The target is macrophage migration inhibitory factor from Xenopus laevis.

Target sequence: PVFTIRTNVCRDSVPDTLLSDLTKQLAKATGKPAEYIAIHIVPDQIMSFGDSTDPCAVCSLCSIGKIGGPQNKSYTKLLCDILTKQLNIPANRVYINYYDLNAANVGWNGSTFA

Starting antibody Fv, numbered sequentially along each chain: VH: EVQLVQSGAEVKKPGSSVKVSCKASGYTSKFYLIHWVRQAPGQGLEWIGEIDVEIEKTKYNQKFKDRATLTVDKSTSTAYMELSSLRSEDTAVYYCAREPIFSKISGMDVWGQGTLVTVSS VL: DIQMTQSPSSVSASVGDRVTITCKASQSVLLQLAWYQQKPGKSPKLLIYKADTLHSGVPSRFSDSGSGTDFTLTISSLQPEDFATYFCQQSFFDPLTFGGGTKVEIK

Predicted complex (target, then binder):
């Protein structure tokens, strides 16, 4: 899985441990080994949410499987809690887009996962 | 069809070791976990650990960490579970089970037939 | 370790009956729960994963509900081939843990 956070929060406000924490929590929640999880944090972005430039984030979770209605609700609760606690972004100012990918459309180690 | 075929039953003395094999066959993605689960007679299921067959990363139930060793031979598609310092309470049927990593399926979707290990003096 | 408590430990029912089995986790496991069926002398088979998804080939009379700590498996109309022991299993916490099992006996 690949989890990306795009946010207007400043780089200096991103805790050193956030990458590791996200990796561990997503491995637990998806049931996928941590070794296949990639995290990308993009701070310092020009953004608005609801016509406000208060702290906000637009995120995506891409995964081969482990995406679905009930699972996405669980991910949203987990990830919003982390963003609130560690980046001080209110949960109502976070969007997370979920993408269920085909194994043939994800490359790794010189091939695909197909 | 995907199958997991385990090695045959074993009778062991206390203090010895056992190594159970689990050979995967049939069409399958190479991206899966092999879990090892045991079931004592008339009892429930107990997870021993897992191994990622591609990157060979292991995770163990802490109860077994000092005695269990999970390995894989990628060339033969065979996973192994070795349990040392056997005692009578280790008498159980030992199962290997597959969990696909890059799939909609979550859980142990293919199981071996089981290997009875009996530990007695 | 997360305790998975199943009830009842056994149930005796007739063909056509509705059977409900419960599984309670000692802490929330979100949706990371699976159900397995095991017939005497056989290895377990996956029935349901992610707390509501039937595995391929599993009859629609099997269903489950729940999230967090409380989960149920329902067999809407019991068939003779449903005689088995049923186990729940959580995969959110290490180590993975199973419920103690529920034996379903056909009268």
């Amino acid at each position: 899985p690949v989890f990306t956070i795009r946010t207007n929060v400043c780089r200096d406000s991103v805790p050193d441990t956030l990458l590791s924490d996200l990796t561990k929590q997503l491995a637990k929640a998806t049931g996928k080994p941590a070794e296949y999880i990639a995290i990308h944090i993009v701070p310092d972005q020009i953004m608005s949410f609801g016509d406000s430039t208060d702290p906000c984030a637009v995120c995506s979770l891409c995964s081969i499987g482990k995406i679905g209605g009930p699972q996405n609700k669980s991910y949203t609760k987990l990830l919003c809690d982390i963003l609130t606690k560690q980046l001080n972004i209110p949960a109502n100012r976070v969007y997370i887009n979920y993408y269920d990918l085909n194994a043939a459309n994800v490359g790794w180690n010189g091939s695909t996962f197909a | 069809e995907v199958q997991l075929v385990q090695s045959g039953a074993e009778v062991k003395k206390p203090g010895s070791s056992v190594k159970v094999s689990c050979k995967a066959s049939g069409y399958t993605s190479k991206f899966y976990l092999i879990h090892w689960v045991r079931q004592a007679p008339g009892q429930g299921l107990e997870w021993i650990g897992e191994i990622d067959v591609e990157i060979e990363k292991t995770k163990y139930n802490q109860k077994f960490k000092d005695r269990a060793t999970l390995t894989v031979d990628k060339s033969t598609s065979t996973a192994y579970m070795e349990l040392s310092s056997l005692r009578s309470e280790d008498t159980a049927v030992y199962y290997c089970a597959r969990e696909p990593i890059f799939s909609k399926i979550s859980g142990m979707d293919v199981w071996g037939q089981g290997t009875l290990v009996t530990v007695s003096s | 370790d997360i305790q998975m408590t199943q009830s009842p430990s056994s149930v005796s029912a007739s063909v056509g009956d509705r059977v409900t089995i419960t599984c309670k986790a000692s802490q929330s496991v979100l949706l990371q729960l699976a159900w397995y069926q095991q017939k005497p002398g056989k290895s377990p088979k996956l029935l349901i994963y992610k707390a509501d998804t039937l595995h391929s080939g599993v009859p629609s009379r099997f269903s489950d509900s729940g999230s967090g700590t409380d989960f149920t498996l329902t067999i809407s109309s019991l068939q003779p081939e449903d005689f088995a022991t049923y186990f729940c299993q959580q995969s959110f916490f290490d180590p993975l843990t199973f419920g103690g099992g529920t034996k379903v006996e056909i009268k």

All structures and outcomes here are computed predictions, and none was measured in a laboratory.

## Mutant 1

What does heavy-chain P100D + light-chain F92E do to the starting design, the first template?

Result: The pair is predicted to destabilize the complex severely, and the template stays. Light-chain Phe92 originally rests against target Lys28 and Ala29, while heavy-chain Pro100 has no consistent contact. The mutant cannot be placed reliably, so its contacts are unknown. Losing either the aromatic ring or a proline that may shape CDR-H3 could be responsible.

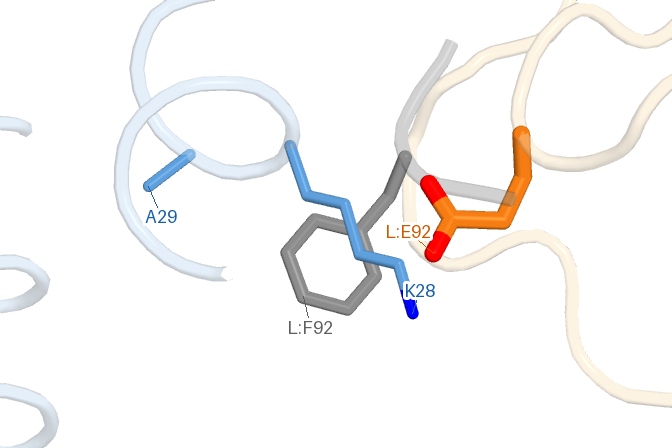
Light-chain F92E is shown by target Lys28 and Ala29, with the old side chain gray, the new one orange and target residues blue. Dashes in these pictures mark polar contacts in a single prediction; the text goes by what most predictions agree on, which may be fewer bonds.

## Mutant 2

How does heavy-chain K104D + light-chain F92Y fare?

Result: Predicted binding is stronger, and this mutant becomes the template. Heavy-chain position 104 trades a salt bridge with target Asp100 for a hydrogen bond to the backbone of target Lys66, although two negative charges now sit close together. Light-chain Tyr92 keeps a ring against target Lys28 and Ala29, and light-chain Phe93 joins it at Lys28. The backbone of heavy-chain Ser103 also bonds to Lys66, while heavy-chain Ser106 lets go. Neither edit can be credited alone.

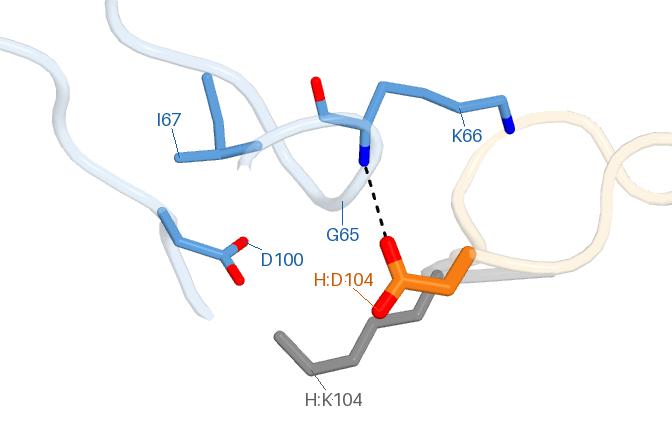
Heavy-chain K104D is shown with target Gly65, Lys66, Ile67 and Asp100.

## Mutant 3

What happens when heavy-chain F31Y adds a hydroxyl in CDR-H1?

Result: The predicted effect is neutral, so the template keeps phenylalanine. Both rings lie against target Trp108 and Phe113. This aromatic patch appears to gain nothing from an extra polar group.

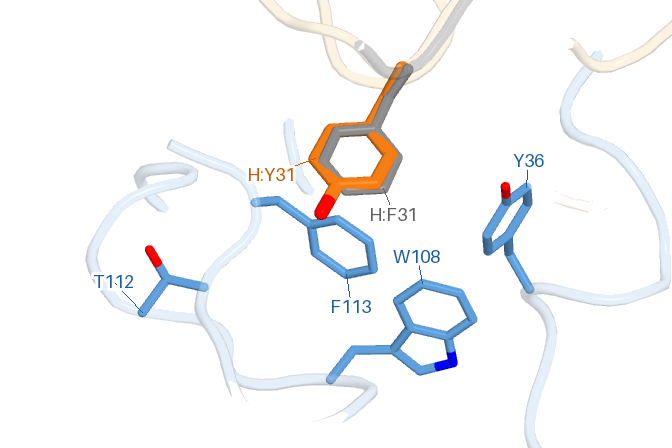
Heavy-chain F31Y appears beside target Tyr36, Trp108, Thr112 and Phe113.

## Mutant 4

What comes of heavy-chain D104A in CDR-H3?

Result: It is slightly disfavored by the calculation and is not kept. Alanine cannot make the aspartate's hydrogen bond to the backbone of target Lys66, and only grazes that residue and Gly65. The bond seems modestly useful, since removing the charge near target Asp100 and regaining the link from heavy-chain Ser106 to Lys66 do not fully compensate.

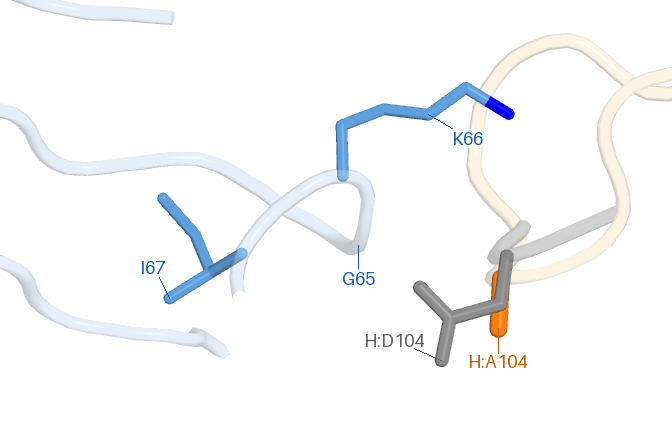
Heavy-chain D104A is drawn with target Gly65, Lys66 and Ile67.

## Mutant 5

How does heavy-chain K30P + I55L + D104K compare with the template?

Result: Predicted binding is about the same, and the template stands. On the heavy chain, position 30 still has no lasting contact, and Leu55 covers target Glu35, Tyr36 and Trp108 as isoleucine does. Heavy-chain Lys104 exchanges the bond to target Lys66 for the salt bridge with target Asp100, while heavy-chain Lys57 loses its bridge to Glu35. Gains and losses may cancel.

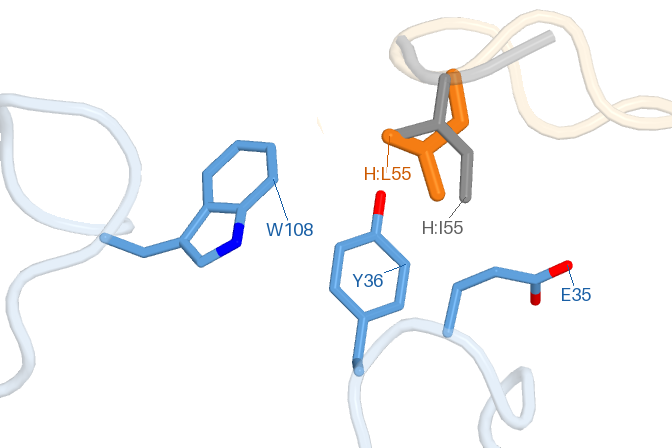
Heavy-chain I55L is shown against target Glu35, Tyr36 and Trp108.

## Mutant 6

What is the effect of heavy-chain F31L + light-chain Y92D?

Result: This is a far poorer predicted binder, and both edits are dropped. They remove two rings, one facing target Trp108 and Phe113, the other target Lys28 and Ala29. No dependable bound arrangement emerges. As in mutant 1, a large loss accompanies an acid at light-chain position 92 despite the nearby lysine, but a second edit again clouds the cause.

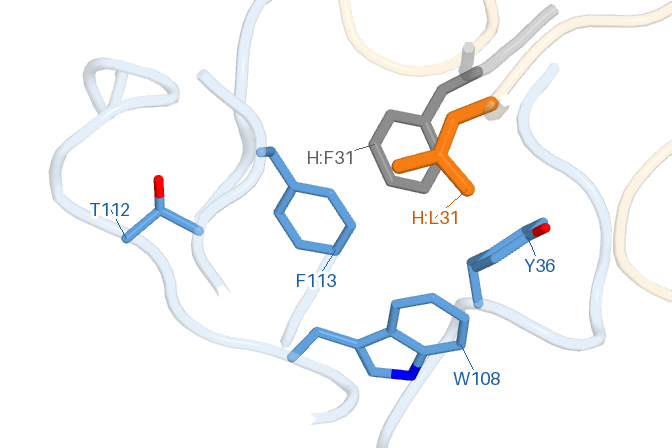
Heavy-chain F31L is drawn among target Tyr36, Trp108, Thr112 and Phe113.

## Mutant 7

What follows from heavy-chain I55F + heavy-chain S103E + light-chain Q32N?

Result: Predicted binding is weaker, so the template is retained. Heavy-chain Phe55 holds on to target Glu35 and Tyr36 but misses Trp108. Heavy-chain Glu103 loses the serine's backbone hydrogen bond to target Lys66 and merely skims that loop. Light-chain position 32 has only faint contact before and after. Either heavy-chain change could account for the decline.

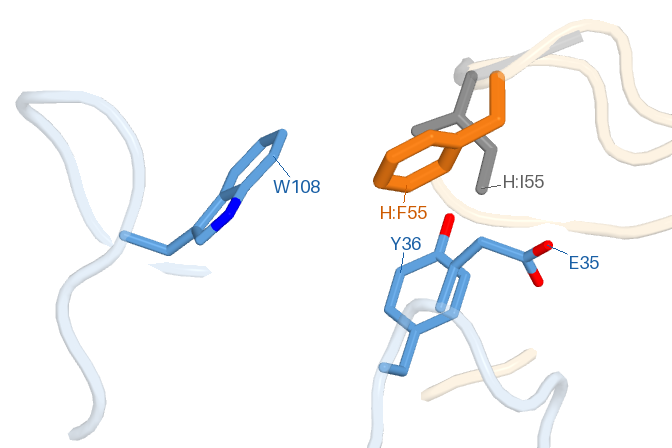
Heavy-chain I55F appears with target Glu35, Tyr36 and Trp108.

## Mutant 8

How does the complex respond to heavy-chain D52M + heavy-chain S106R + light-chain L30Q?

Result: The predicted effect is negative, and no edit is kept. Heavy-chain Asp52 hydrogen-bonds to target Tyr36, whereas methionine lies against target Pro33 and Glu35 instead. Its CDR-H2 neighbors at 54 and 55 lose target Trp108, and the latter loses Tyr36 too. Heavy-chain Arg106 now reaches target Gly31 and Lys66, and light-chain Gln30 bonds to target Ser74, but these additions apparently cannot offset the disturbance around Tyr36.

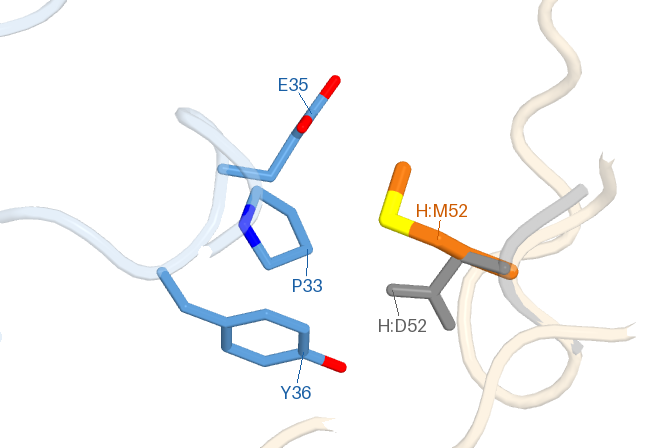
Heavy-chain D52M is shown near target Pro33, Glu35 and Tyr36.

## Mutant 9

What does light-chain L31D + Q32N + F93Y do?

Result: The mutant is probably a poorer predicted binder, and the template stays. Light-chain Leu31 sits against target Pro70 and Gln71, while aspartate only brushes Gln71. Light-chain Tyr93 loosens the contact with target Lys28, and light-chain Asn32 remains marginal. Reduced nonpolar packing is a plausible cause, though the edits are not separated.

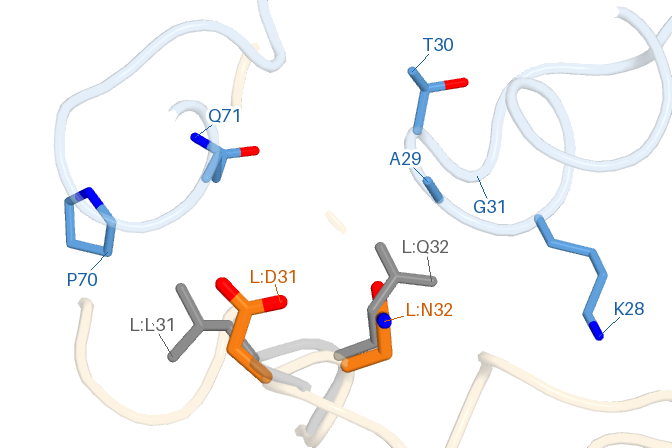
Light-chain Q32N and L31D are drawn with target Lys28, Ala29, Thr30, Gly31, Pro70 and Gln71.

## Mutant 10

Where does heavy-chain I55F + heavy-chain D104R + light-chain Q32N rank?

Result: The calculation puts it level with the template, which is kept. Heavy-chain Phe55 here retains target Glu35, Tyr36 and Trp108, and light-chain Asn32 stays peripheral. Heavy-chain Arg104 forms a salt bridge with target Asp100, while heavy-chain positions 103 to 105 lose their hydrogen bonds to target Lys66. The two edits shared with mutant 7 cast suspicion on S103E there, unless arginine is compensating here.

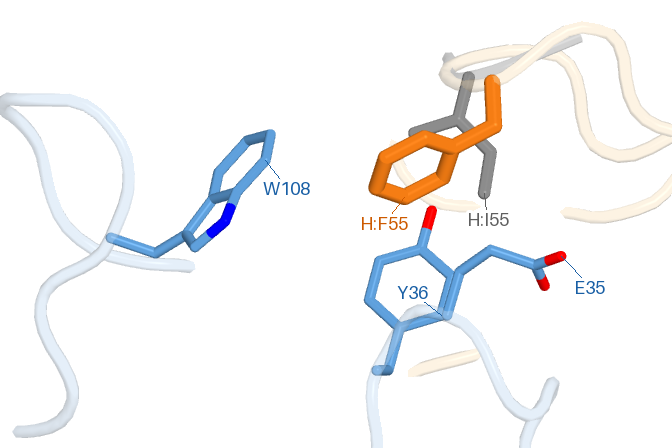
Target Glu35, Tyr36 and Trp108 are shown around heavy-chain I55F.

## Mutant 11

What happens with heavy-chain E54F in CDR-H2?

Result: The edit is predicted to stabilize the complex slightly, and it enters the template. Glutamate and phenylalanine both lean on target Trp108, but an aromatic ring probably suits the broad indole surface better than a charged group does. Elsewhere, light-chain Lys50 picks up contact with target Gln71.

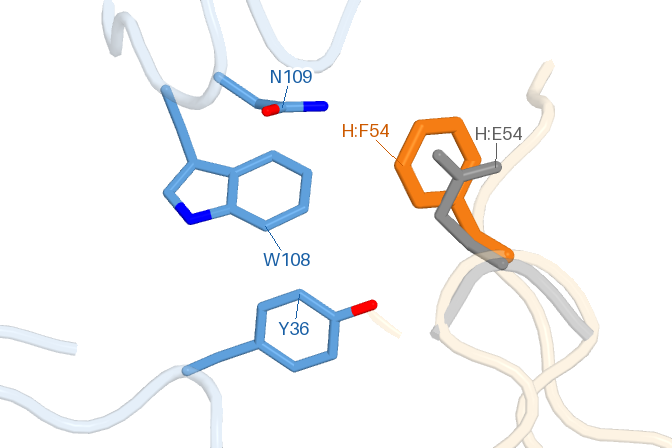
Heavy-chain E54F appears beside target Tyr36, Trp108 and Asn109.

## Mutant 12

How does heavy-chain E99Q + D104K fare?

Result: The pair is disfavored by the calculation and is set aside. Heavy-chain position 99 goes from no regular contact to a glancing one with target Gly31. Heavy-chain Lys104 again swaps the bond to target Lys66 for a salt bridge with target Asp100, and heavy-chain Ile55 loses target Tyr36. Because mutant 5 tolerates the lysine, E99Q may contribute, although its own contacts do not show how.

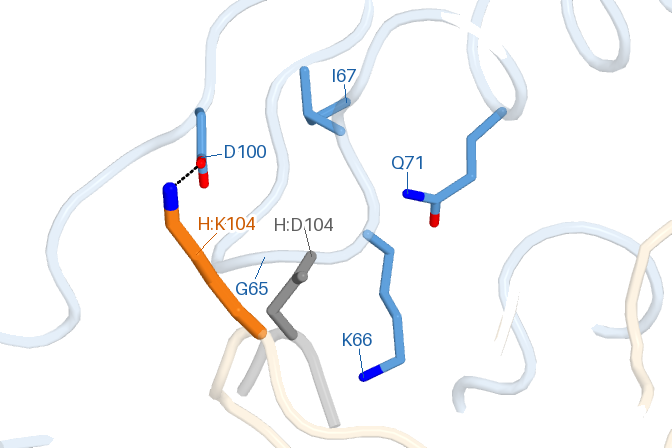
Heavy-chain D104K is shown with target Gly65, Lys66, Ile67, Gln71 and Asp100.

## Mutant 13

What does the larger side chain of light-chain L31W do in CDR-L1?

Result: Predicted binding is essentially unchanged, so leucine stays. In this template the leucine touches target Pro70, whereas tryptophan spreads across target Thr30, Lys66, Gln71 and Tyr75, and light-chain Lys50 loses Gln71. There appears to be room for bulk, but the wider footprint brings no net advantage.

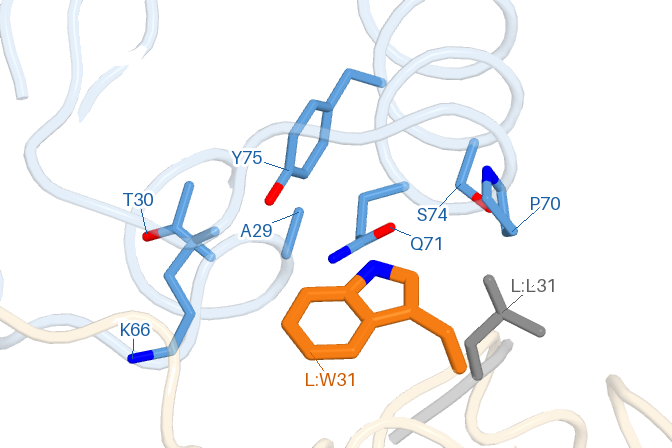
Light-chain L31W is drawn among target Ala29, Thr30, Lys66, Pro70, Gln71, Ser74 and Tyr75.

## Mutant 14

What comes of heavy-chain F31Y + light-chain A51G + light-chain F93Y?

Result: The calculation shows no preference, and the template remains. Heavy-chain Tyr31 again preserves contact with target Trp108 and Phe113. Light-chain position 51 has no stable partner in either form, and light-chain Tyr93 settles more fully onto target Lys28 than phenylalanine does, without evident benefit.

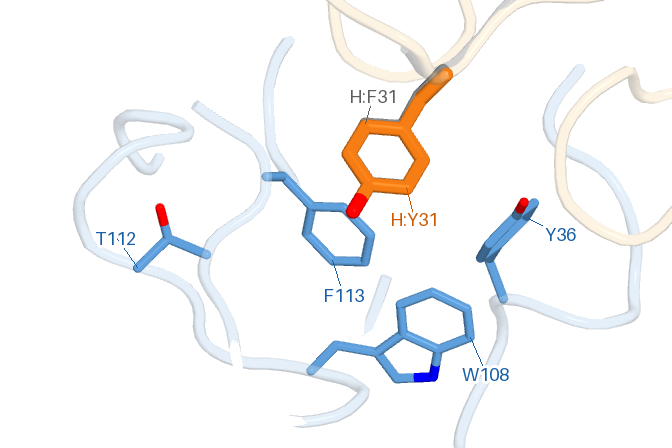
Heavy-chain F31Y is shown by target Tyr36, Trp108, Thr112 and Phe113.

## Mutant 15

What is the effect of heavy-chain I55L + heavy-chain I105V + light-chain Q32N?

Result: This is a slightly better predicted binder and becomes the template. Heavy-chain Ile55 at this stage meets only target Glu35 and Tyr36, and leucine adds Trp108. Heavy-chain Val105 preserves its backbone hydrogen bond to target Lys66, which heavy-chain Ser106 now bonds to as well. The shorter light-chain Asn32 gives up a bond to the backbone of target Lys28, while light-chain Tyr92 gains target Ala29. The fit may be closer overall, but the credit belongs to the set.

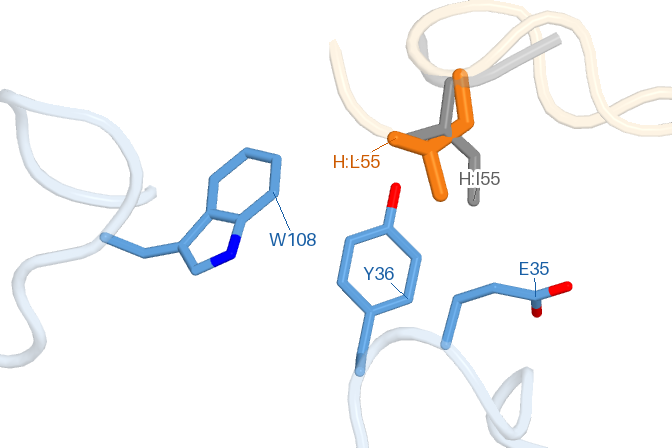
Heavy-chain I55L appears next to target Glu35, Tyr36 and Trp108.

## Mutant 16

How does heavy-chain F31Y + S103D compare with the template?

Result: The predicted effect is negligible, and neither edit is adopted. Heavy-chain Tyr31 keeps target Phe113 but loses Trp108. Heavy-chain Asp103 bonds to target Lys66 through its backbone just as serine does, which may explain why the swap is tolerated. Light-chain Tyr92 gains a hydrogen bond to target Gln25, while light-chain Leu31 slips off target Gln71.

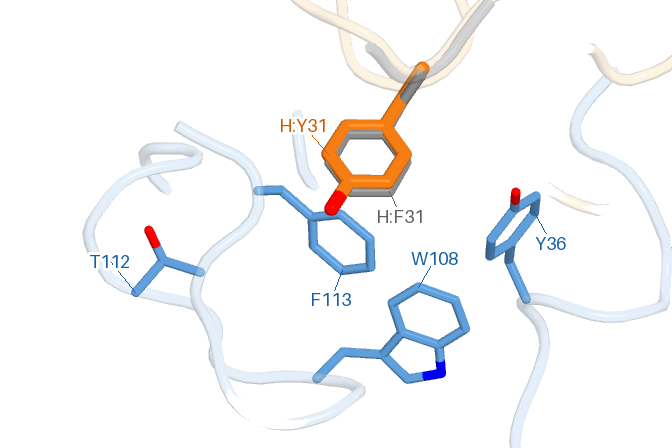
Target Tyr36, Trp108, Thr112 and Phe113 are drawn with heavy-chain F31Y.

## The best design

Mutant 15 is the best overall, carrying heavy-chain E54F + I55L + K104D + I105V and light-chain Q32N + F92Y. Its predicted binding is far stronger than that of the starting design, and its interface is modelled with moderate confidence.

Final sequence: VH: EVQLVQSGAEVKKPGSSVKVSCKASGYTSKFYLIHWVRQAPGQGLEWIGEIDVFLEKTKYNQKFKDRATLTVDKSTSTAYMELSSLRSEDTAVYYCAREPIFSDVSGMDVWGQGTLVTVSS VL: DIQMTQSPSSVSASVGDRVTITCKASQSVLLNLAWYQQKPGKSPKLLIYKADTLHSGVPSRFSDSGSGTDFTLTISSLQPEDFATYFCQQSYFDPLTFGGGTKVEIK

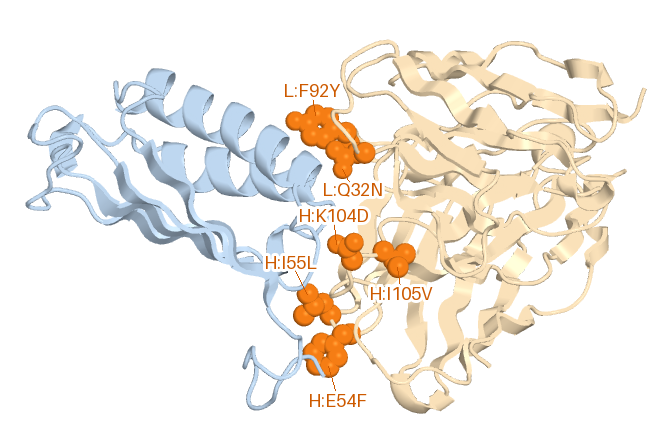
The whole final complex is shown with the target pale blue, the binder pale orange and the side chains that differ from the start as orange spheres.

## What does this target want from a binder?

The predictions favor aromatic and nonpolar cover for target Tyr36, Trp108 and Phe113. On the heavy chain, that means phenylalanine or tyrosine at 31, phenylalanine at 54 and a hydrophobic residue such as leucine at 55, alongside the unedited Ile101 and Phe102. Heavy-chain Asp52 and Lys57 supply polar partners for target Tyr36 and Glu35.

Target Lys66 is held by hydrogen bonds from heavy-chain positions 103 to 106, mostly involving backbone atoms. Aspartate at 104 is slightly preferred to alanine, and a salt bridge from there to target Asp100 shows no clear advantage. On the light chain, the favored designs put rings at 92 and 93 by target Lys28, and leucine at 31, where tryptophan does about as well.

The predictions argue most strongly against the combinations that pair an acid at light-chain 92 with the loss of heavy-chain Pro100 or the ring at heavy-chain 31. Heavy-chain D52M, E99Q and S103E, and more tentatively light-chain L31D, also call for caution, although each is seen only together with other edits.